Q: How does a binder grip a site where exposed hydrophobic side chains lie among arginines and lysines? The target is the ribonuclease P protein component from the Patescibacteria group.

Target sequence: MLPRVNRLNKQKDFEAVFSRGKLKQDSFLLVRGLPNTYEFSRFGFIVSTRVSKKAVARNRLRRQMSEIIRINLKRIKKGFDIVLAARAKLVGVSYKEMEDVLLGLLKNMNIYV

Starting minibinder: DMDELVLKILEKAGIEFDEYIAVNVDDDEEYAFYFIKKDGKIIPVNVYEDEDPIPKENGIVIYLEYENGIPKKAKLTYREGDEIKVYEVDLQ

Folding the sequences together gives this model.
Amino acid sequence: MLPRVNRLNKQKDFEAVFSRGKLKQDSFLLVRGLPNTYEFSRFGFIVSTRVSKKAVARNRLRRQMSEIIRINLKRIKKGFDIVLAARAKLVGVSYKEMEDVLLGLLKNMNIYV
Amino acid sequence: DMDELVLKILEKAGIEFDEYIAVNVDDDEEYAFYFIKKDGKIIPVNVYEDEDPIPKENGIVIYLEYENGIPKKAKLTYREGDEIKVYEVDLQ
Repeated sequence: MLPRVNRLNKQKDFEAVFSRGKLKQDSFLLVRGLPNTYEFSRFGFIVSTRVSKKAVARNRLRRQMSEIIRINLKRIKKGFDIVLAARAKLVGVSYKEMEDVLLGLLKNMNIYV
Repeated sequence: DMDELVLKILEKAGIEFDEYIAVNVDDDEEYAFYFIKKDGKIIPVNVYEDEDPIPKENGIVIYLEYENGIPKKAKLTYREGDEIKVYEVDLQ
């Protein structure tokens, strides 16, 4: 489970990332990153109804993305609010493929080492 | 459950949107935020049980009424220009 300090936990903070975050995406994922004022990065995970109408399936995918972040947390730069949104093509990819895509996008944003 | 309930209420009220987004901040889904996306705009959807506040210019309020611990009715409120729109939804 991702530590609570590393979770986006306020509606206004999600809104700020949606409106002002720097965007990177591919066919599987969309990532928005926004500098924050903390000594740690915070993450939000989104799976919309365009990906699945089943809440259980959306929750499973959010948990998978969260786990990838947790395992790689020490390699991710501090001081960013980051929102990761799944796209439909992410359904059915292996965990390894999901990890590669997710970390690759963070690297392209210069927040993964 | 709450994710599916909010989506059901939005659809029954006839709210137009391109995407519905539920954000869970805890793994047990006790704490969540809801948004819709419409014409590139992110609109918050706030759910209340103890009060029925008037929504902000760019916001939707859902007031839930329970009977015996089960959601029975929902009242959805939003602003459209100077007008306040109200929809009541039966959940039974």

A: It has to cover the nonpolar surface while accommodating the positive charge around it. Every structure and binding change described here is a computational prediction, not an observation.

Q: The first round pairs E19L with V25P. Binder E19, in strand 1, hydrogen-bonds to target S48 and forms a salt bridge with R50, while loop residue V25 rests on target N9. What happens?

A: Predicted binding is essentially unchanged, so the starting design remains the parent sequence. The binder shifts: L19 makes backbone hydrogen bonds with target S48 and T49, and P25 meets target F45. Binder D18 takes over the bridge to R50, which may compensate.

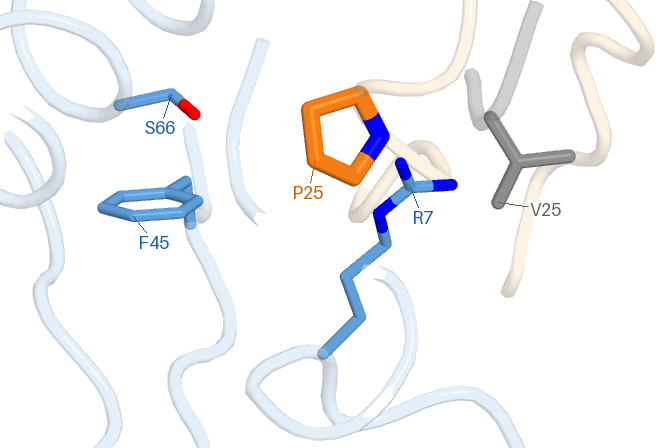
V25P, with the old side chain gray, the new one orange, and target R7, F45 and S66 blue. In every panel, a dashed line is a polar contact in that particular model; only those that persist from model to model count as bonds in the text.

Q: What about F33M? In strand 2, F33 lies against target N9, K10, Q11 and F14.

A: Predicted binding is weaker, and no reliable pose emerges. A flexible methionine probably cannot replace the ring's broad, flat contact.

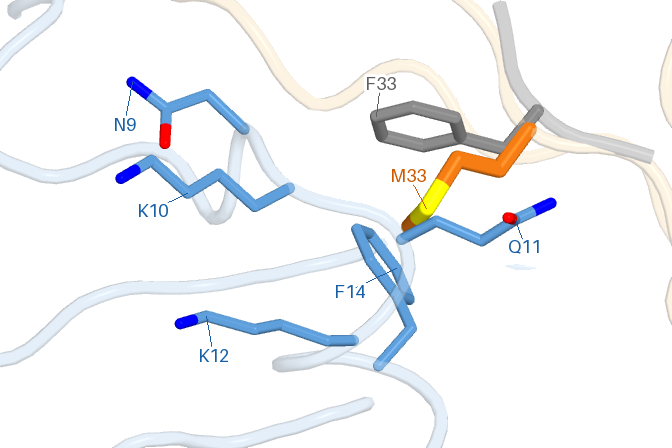
F33M beside target N9, K10, Q11, K12 and F14.

Q: N24, in strand 1, only grazes target N59 and R62. How does N24Y fare?

A: The swap is computed to be unfavorable. The binder's placement becomes uncertain, perhaps because there is little room for a ring.

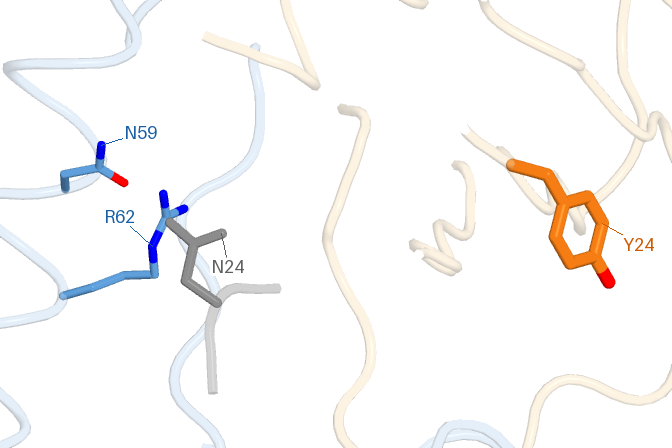
N24Y with target N59 and R62.

Q: Strand 1 residue Y20 touches target T49 and makes backbone hydrogen bonds with it. What does Y20F do?

A: Predicted binding is about the same, and the parent sequence stays. F20 has no lasting target contact, suggesting that the tyrosine's contacts contribute little.

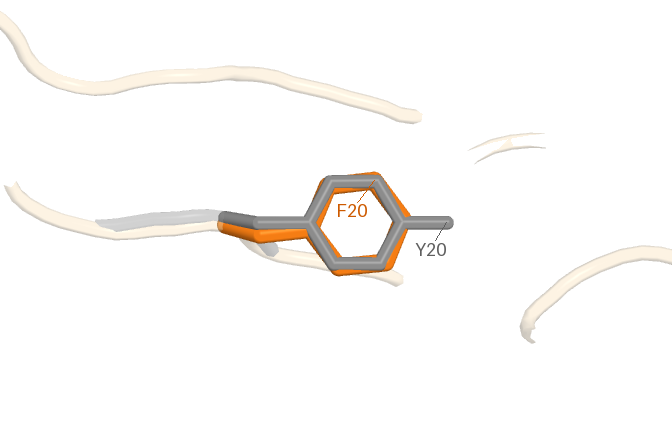
Y20F, with no target residue near enough to draw.

Q: E19R reverses the charge that pairs with target R50, beside the hydrogen bond to S48. The result?

A: It is predicted to diminish binding, leaving no dependable pose. Repulsion from R50 is plausible, and would fit the tolerance of neutral leucine in the earlier pair.

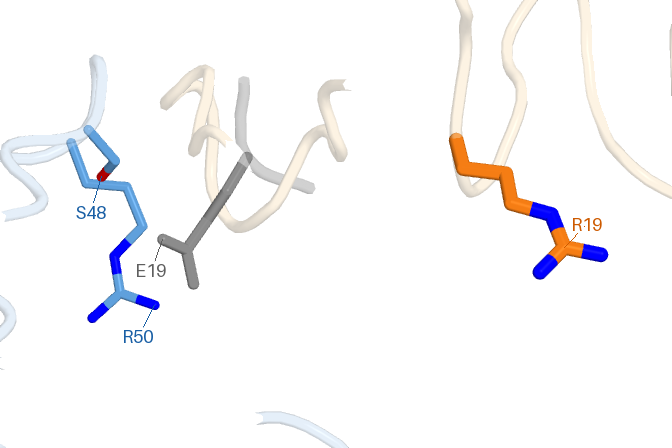
E19R near target S48 and R50.

Q: V23I adds a carbon where strand 1 meets target F14 and I46. Does that matter?

A: Predicted binding is reduced, and the complex is no longer well defined. Isoleucine is also hydrophobic, so a tight fit is the likelier problem.

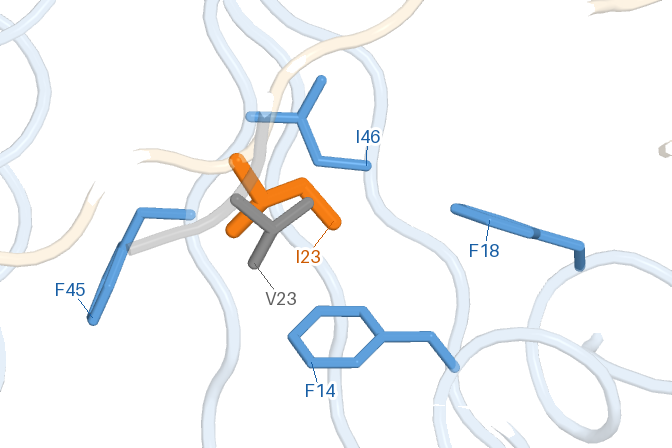
V23I among target F14, F18, F45 and I46.

Q: Suppose Y20R and F33W come together, changing the contacts with target T49 and with N9, K10, Q11 and F14?

A: The pair is computed to be unfavorable, with no clear binding mode. Tryptophan may be too bulky, or arginine unwelcome near a positive surface; this round cannot separate them.

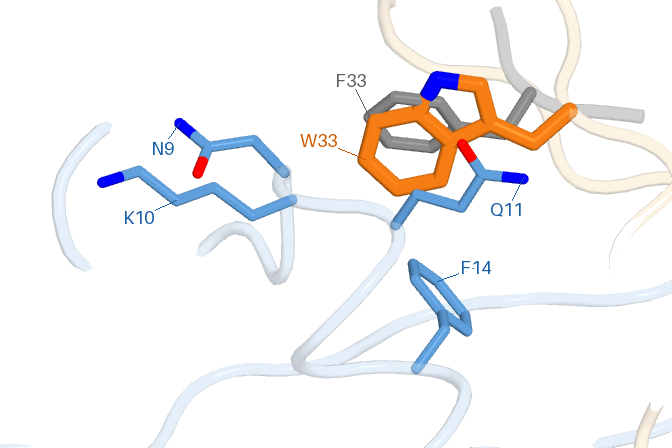
F33W with target N9, K10, Q11 and F14.

Q: And L7N with E19Y? L7, in helix 1, leans on target T49, and E19 engages target S48 and R50.

A: Predicted binding is weaker, and the binder cannot be placed with confidence. Losing a nonpolar contact, trading an acid for a bulky ring, or both could be responsible.

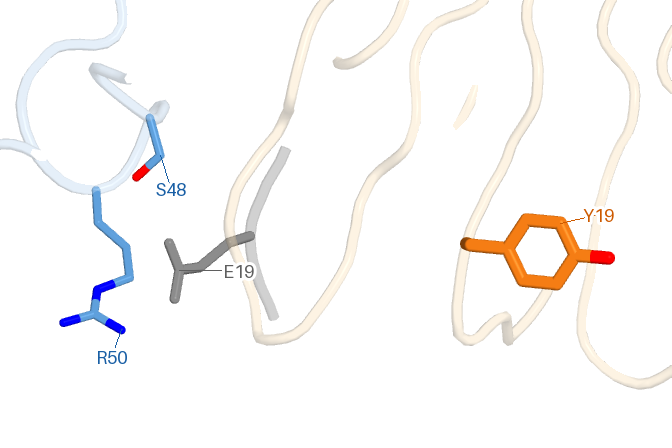
E19Y beside target S48 and R50.

Q: D3, in helix 1, forms salt bridges with target R58 and R62. What comes of lengthening it with D3E?

A: Predicted binding is much stronger, and this becomes the parent sequence. E3 now lies against target T49, hydrogen-bonding to its side chain and backbone. The pose shifts, bringing binder V23 onto target F18 and binder E57 into a salt bridge with target K12. Binder I21 leaves target I46, and binder D26 parts from target R7. The extra methylene probably lets the carboxylate reach the target loop in this new arrangement.

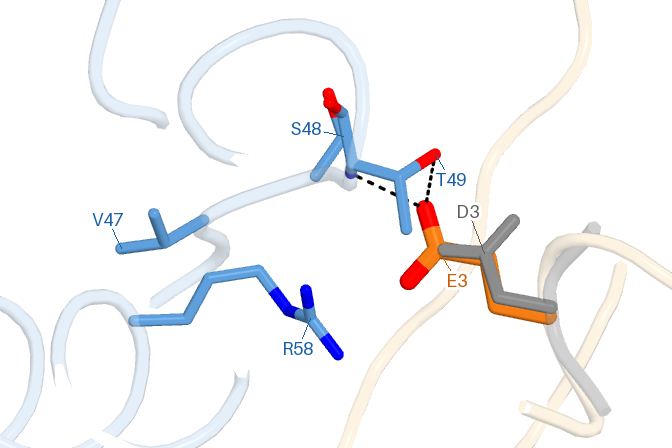
D3E with target V47, S48, T49 and R58.

Q: E3D and E4D shorten neighboring acids. Both touch target T49, and E4 also pairs with target K53. What follows?

A: The swaps are predicted to diminish binding. D3 returns to target R58, D4 hardly reaches T49 or K53, and binder E57 loses target K12. Reach seems to matter beyond charge, though the effect of E4D alone is unknown.

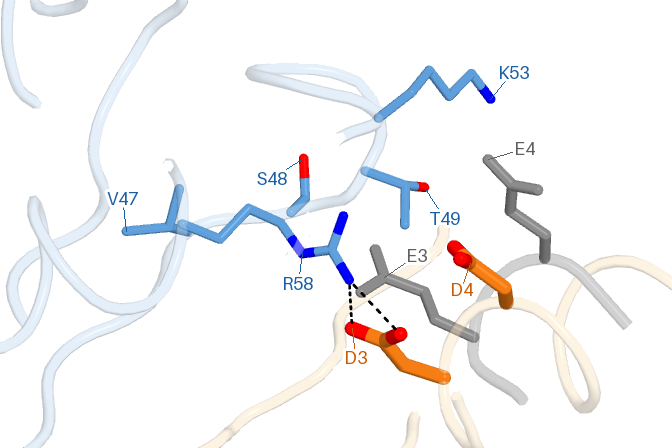
E3D and E4D with target V47, S48, T49, K53 and R58.

Q: Binder loop residue F17 has no persistent target contact. What does F17Y bring?

A: Predicted binding is reduced. Y17 makes no stable contact either, but binder E3 loses a hydrogen bond to target T49. The contacts do not explain how that arises.

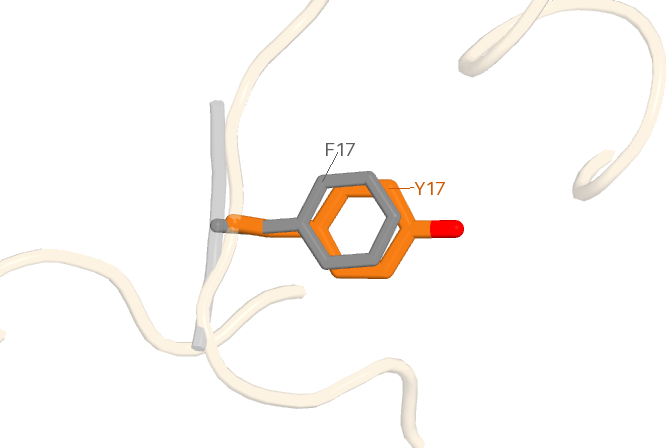
F17Y, with no target residue within drawing range.

Q: In the parent sequence, strand 1 residue I21 sits on target F18. How about I21N?

A: Predicted binding is far weaker, without a trustworthy pose. A polar amide is presumably a poor cover for an aromatic ring, giving up water without gaining hydrogen bonds.

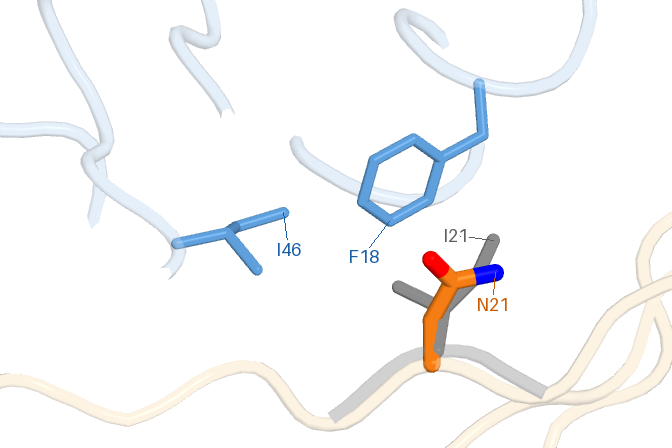
I21N near target F18 and I46.

Q: D1E and D27E both lengthen loop acids. D1 pairs with target R58, while D27 just brushes target M1, N59 and R63. What is the effect?

A: Together they are predicted to boost binding, and both enter the parent sequence. E27 forms a salt bridge with target R63, while E1 only skims target T49. Binder E3 gains a hydrogen bond to target S48, and binder E19 pairs with target R32, which binder K37 no longer approaches. The R63 bridge may help, but neither swap is tested alone.

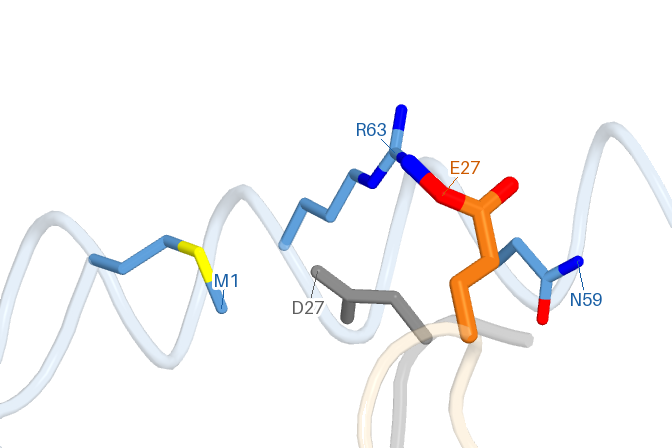
D27E with target M1, N59 and R63.

Q: K37, in strand 2, now has no regular partner on the target. What does K37R do?

A: Predicted binding is improved, and the parent sequence takes the swap. R37 hydrogen-bonds to the backbone of target F18. That bond apparently outweighs its closeness to positively charged target R32 and the loss of binder E19's bridge there.

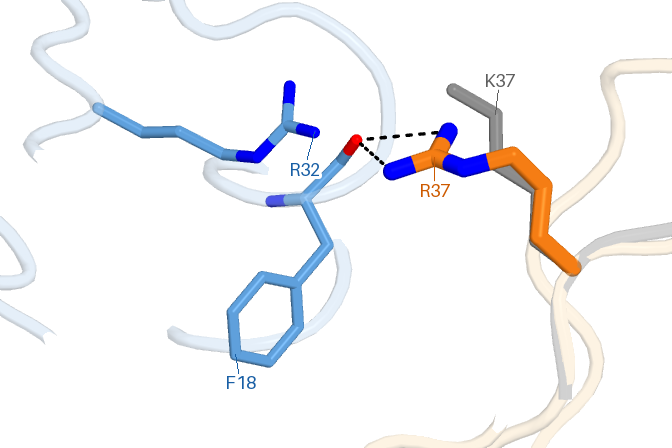
K37R beside target F18 and R32.

Q: On the same strand, F35 spans target Q11, F14, E15 and F18. And F35I?

A: It is computed to be strongly unfavorable. I35 reaches only Q11 and F14, and the pose moves. Despite some new packing elsewhere, binder V23 loses target F18 and I46, and binder E4 loses target K53. The ring's breadth likely holds the surrounding interface in register.

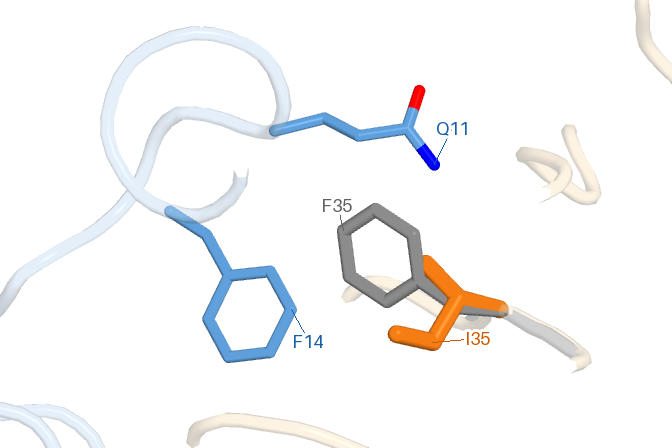
F35I with target Q11 and F14.

Q: Y31, also in strand 2, rests against target N9. What happens with Y31E?

A: Predicted binding is roughly unchanged, so Y31 stays. E31 scarcely meets N9, but binder V25 now packs there, possibly making up the difference.

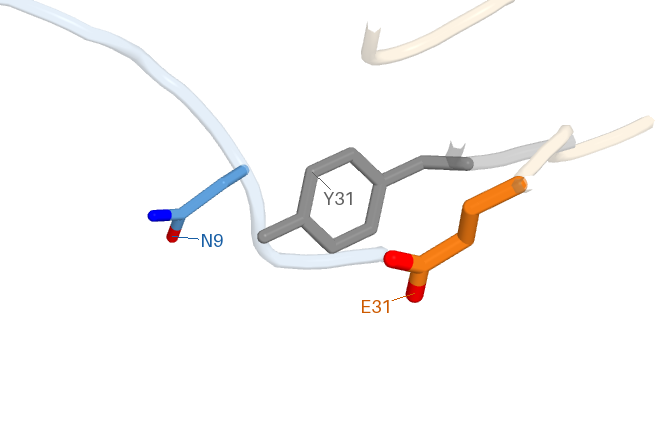
Y31E near target N9.

Q: E29K reverses a loop charge that pairs with target R4. How does it compare?

A: Predicted binding holds about level, and the swap is not kept. K29 finds no steady partner, so that salt bridge seems to add little.

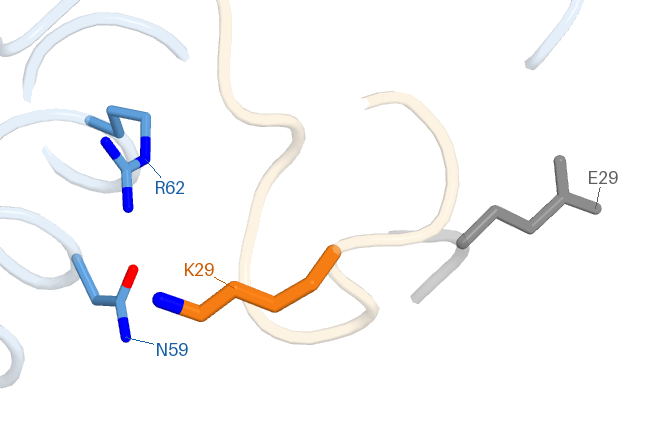
E29K with target N59 and R62.

Q: Which design is best overall?

A: The one carrying D1E, D3E, D27E and K37R, whose predicted binding is far stronger than the starting design's. Its interface is confidently modelled, although here E1 pairs with target R58 and E27's bridge is absent, so those loop contacts are less certain.

Final sequence: EMEELVLKILEKAGIEFDEYIAVNVDEDEEYAFYFIRKDGKIIPVNVYEDEDPIPKENGIVIYLEYENGIPKKAKLTYREGDEIKVYEVDLQ

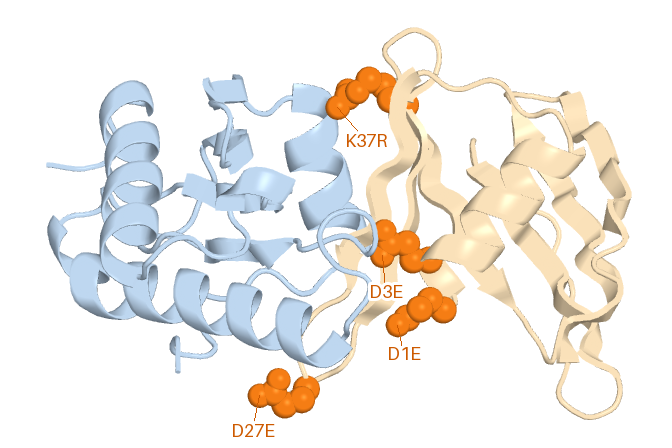
The final complex, with the target pale blue, the binder pale orange and the changed side chains as orange spheres.

Q: What does this target want from a binder?

A: The predictions favor a closely fitted hydrophobic face over target F14, F18 and I46 and the adjoining helix surface. On the binder, that means phenylalanines at 33 and 35, nonpolar isoleucine at 21 and compact valine at 23. Around that face, they favor a glutamate at 3 that reaches target S48 and T49, an arginine at 37 that bonds to the backbone of target F18, and glutamates at 1 and 27, judged as a pair.

They disfavor polarity at binder position 21, extra bulk at 23 or 24, replacing either central phenylalanine, shortening the helix glutamates together, arginine at 19 and tyrosine at 17. Some contacts, such as those of binder Y20, E29 and Y31, appear dispensable. Even on this positively charged target, an acid's predicted value depends on where its side chain reaches.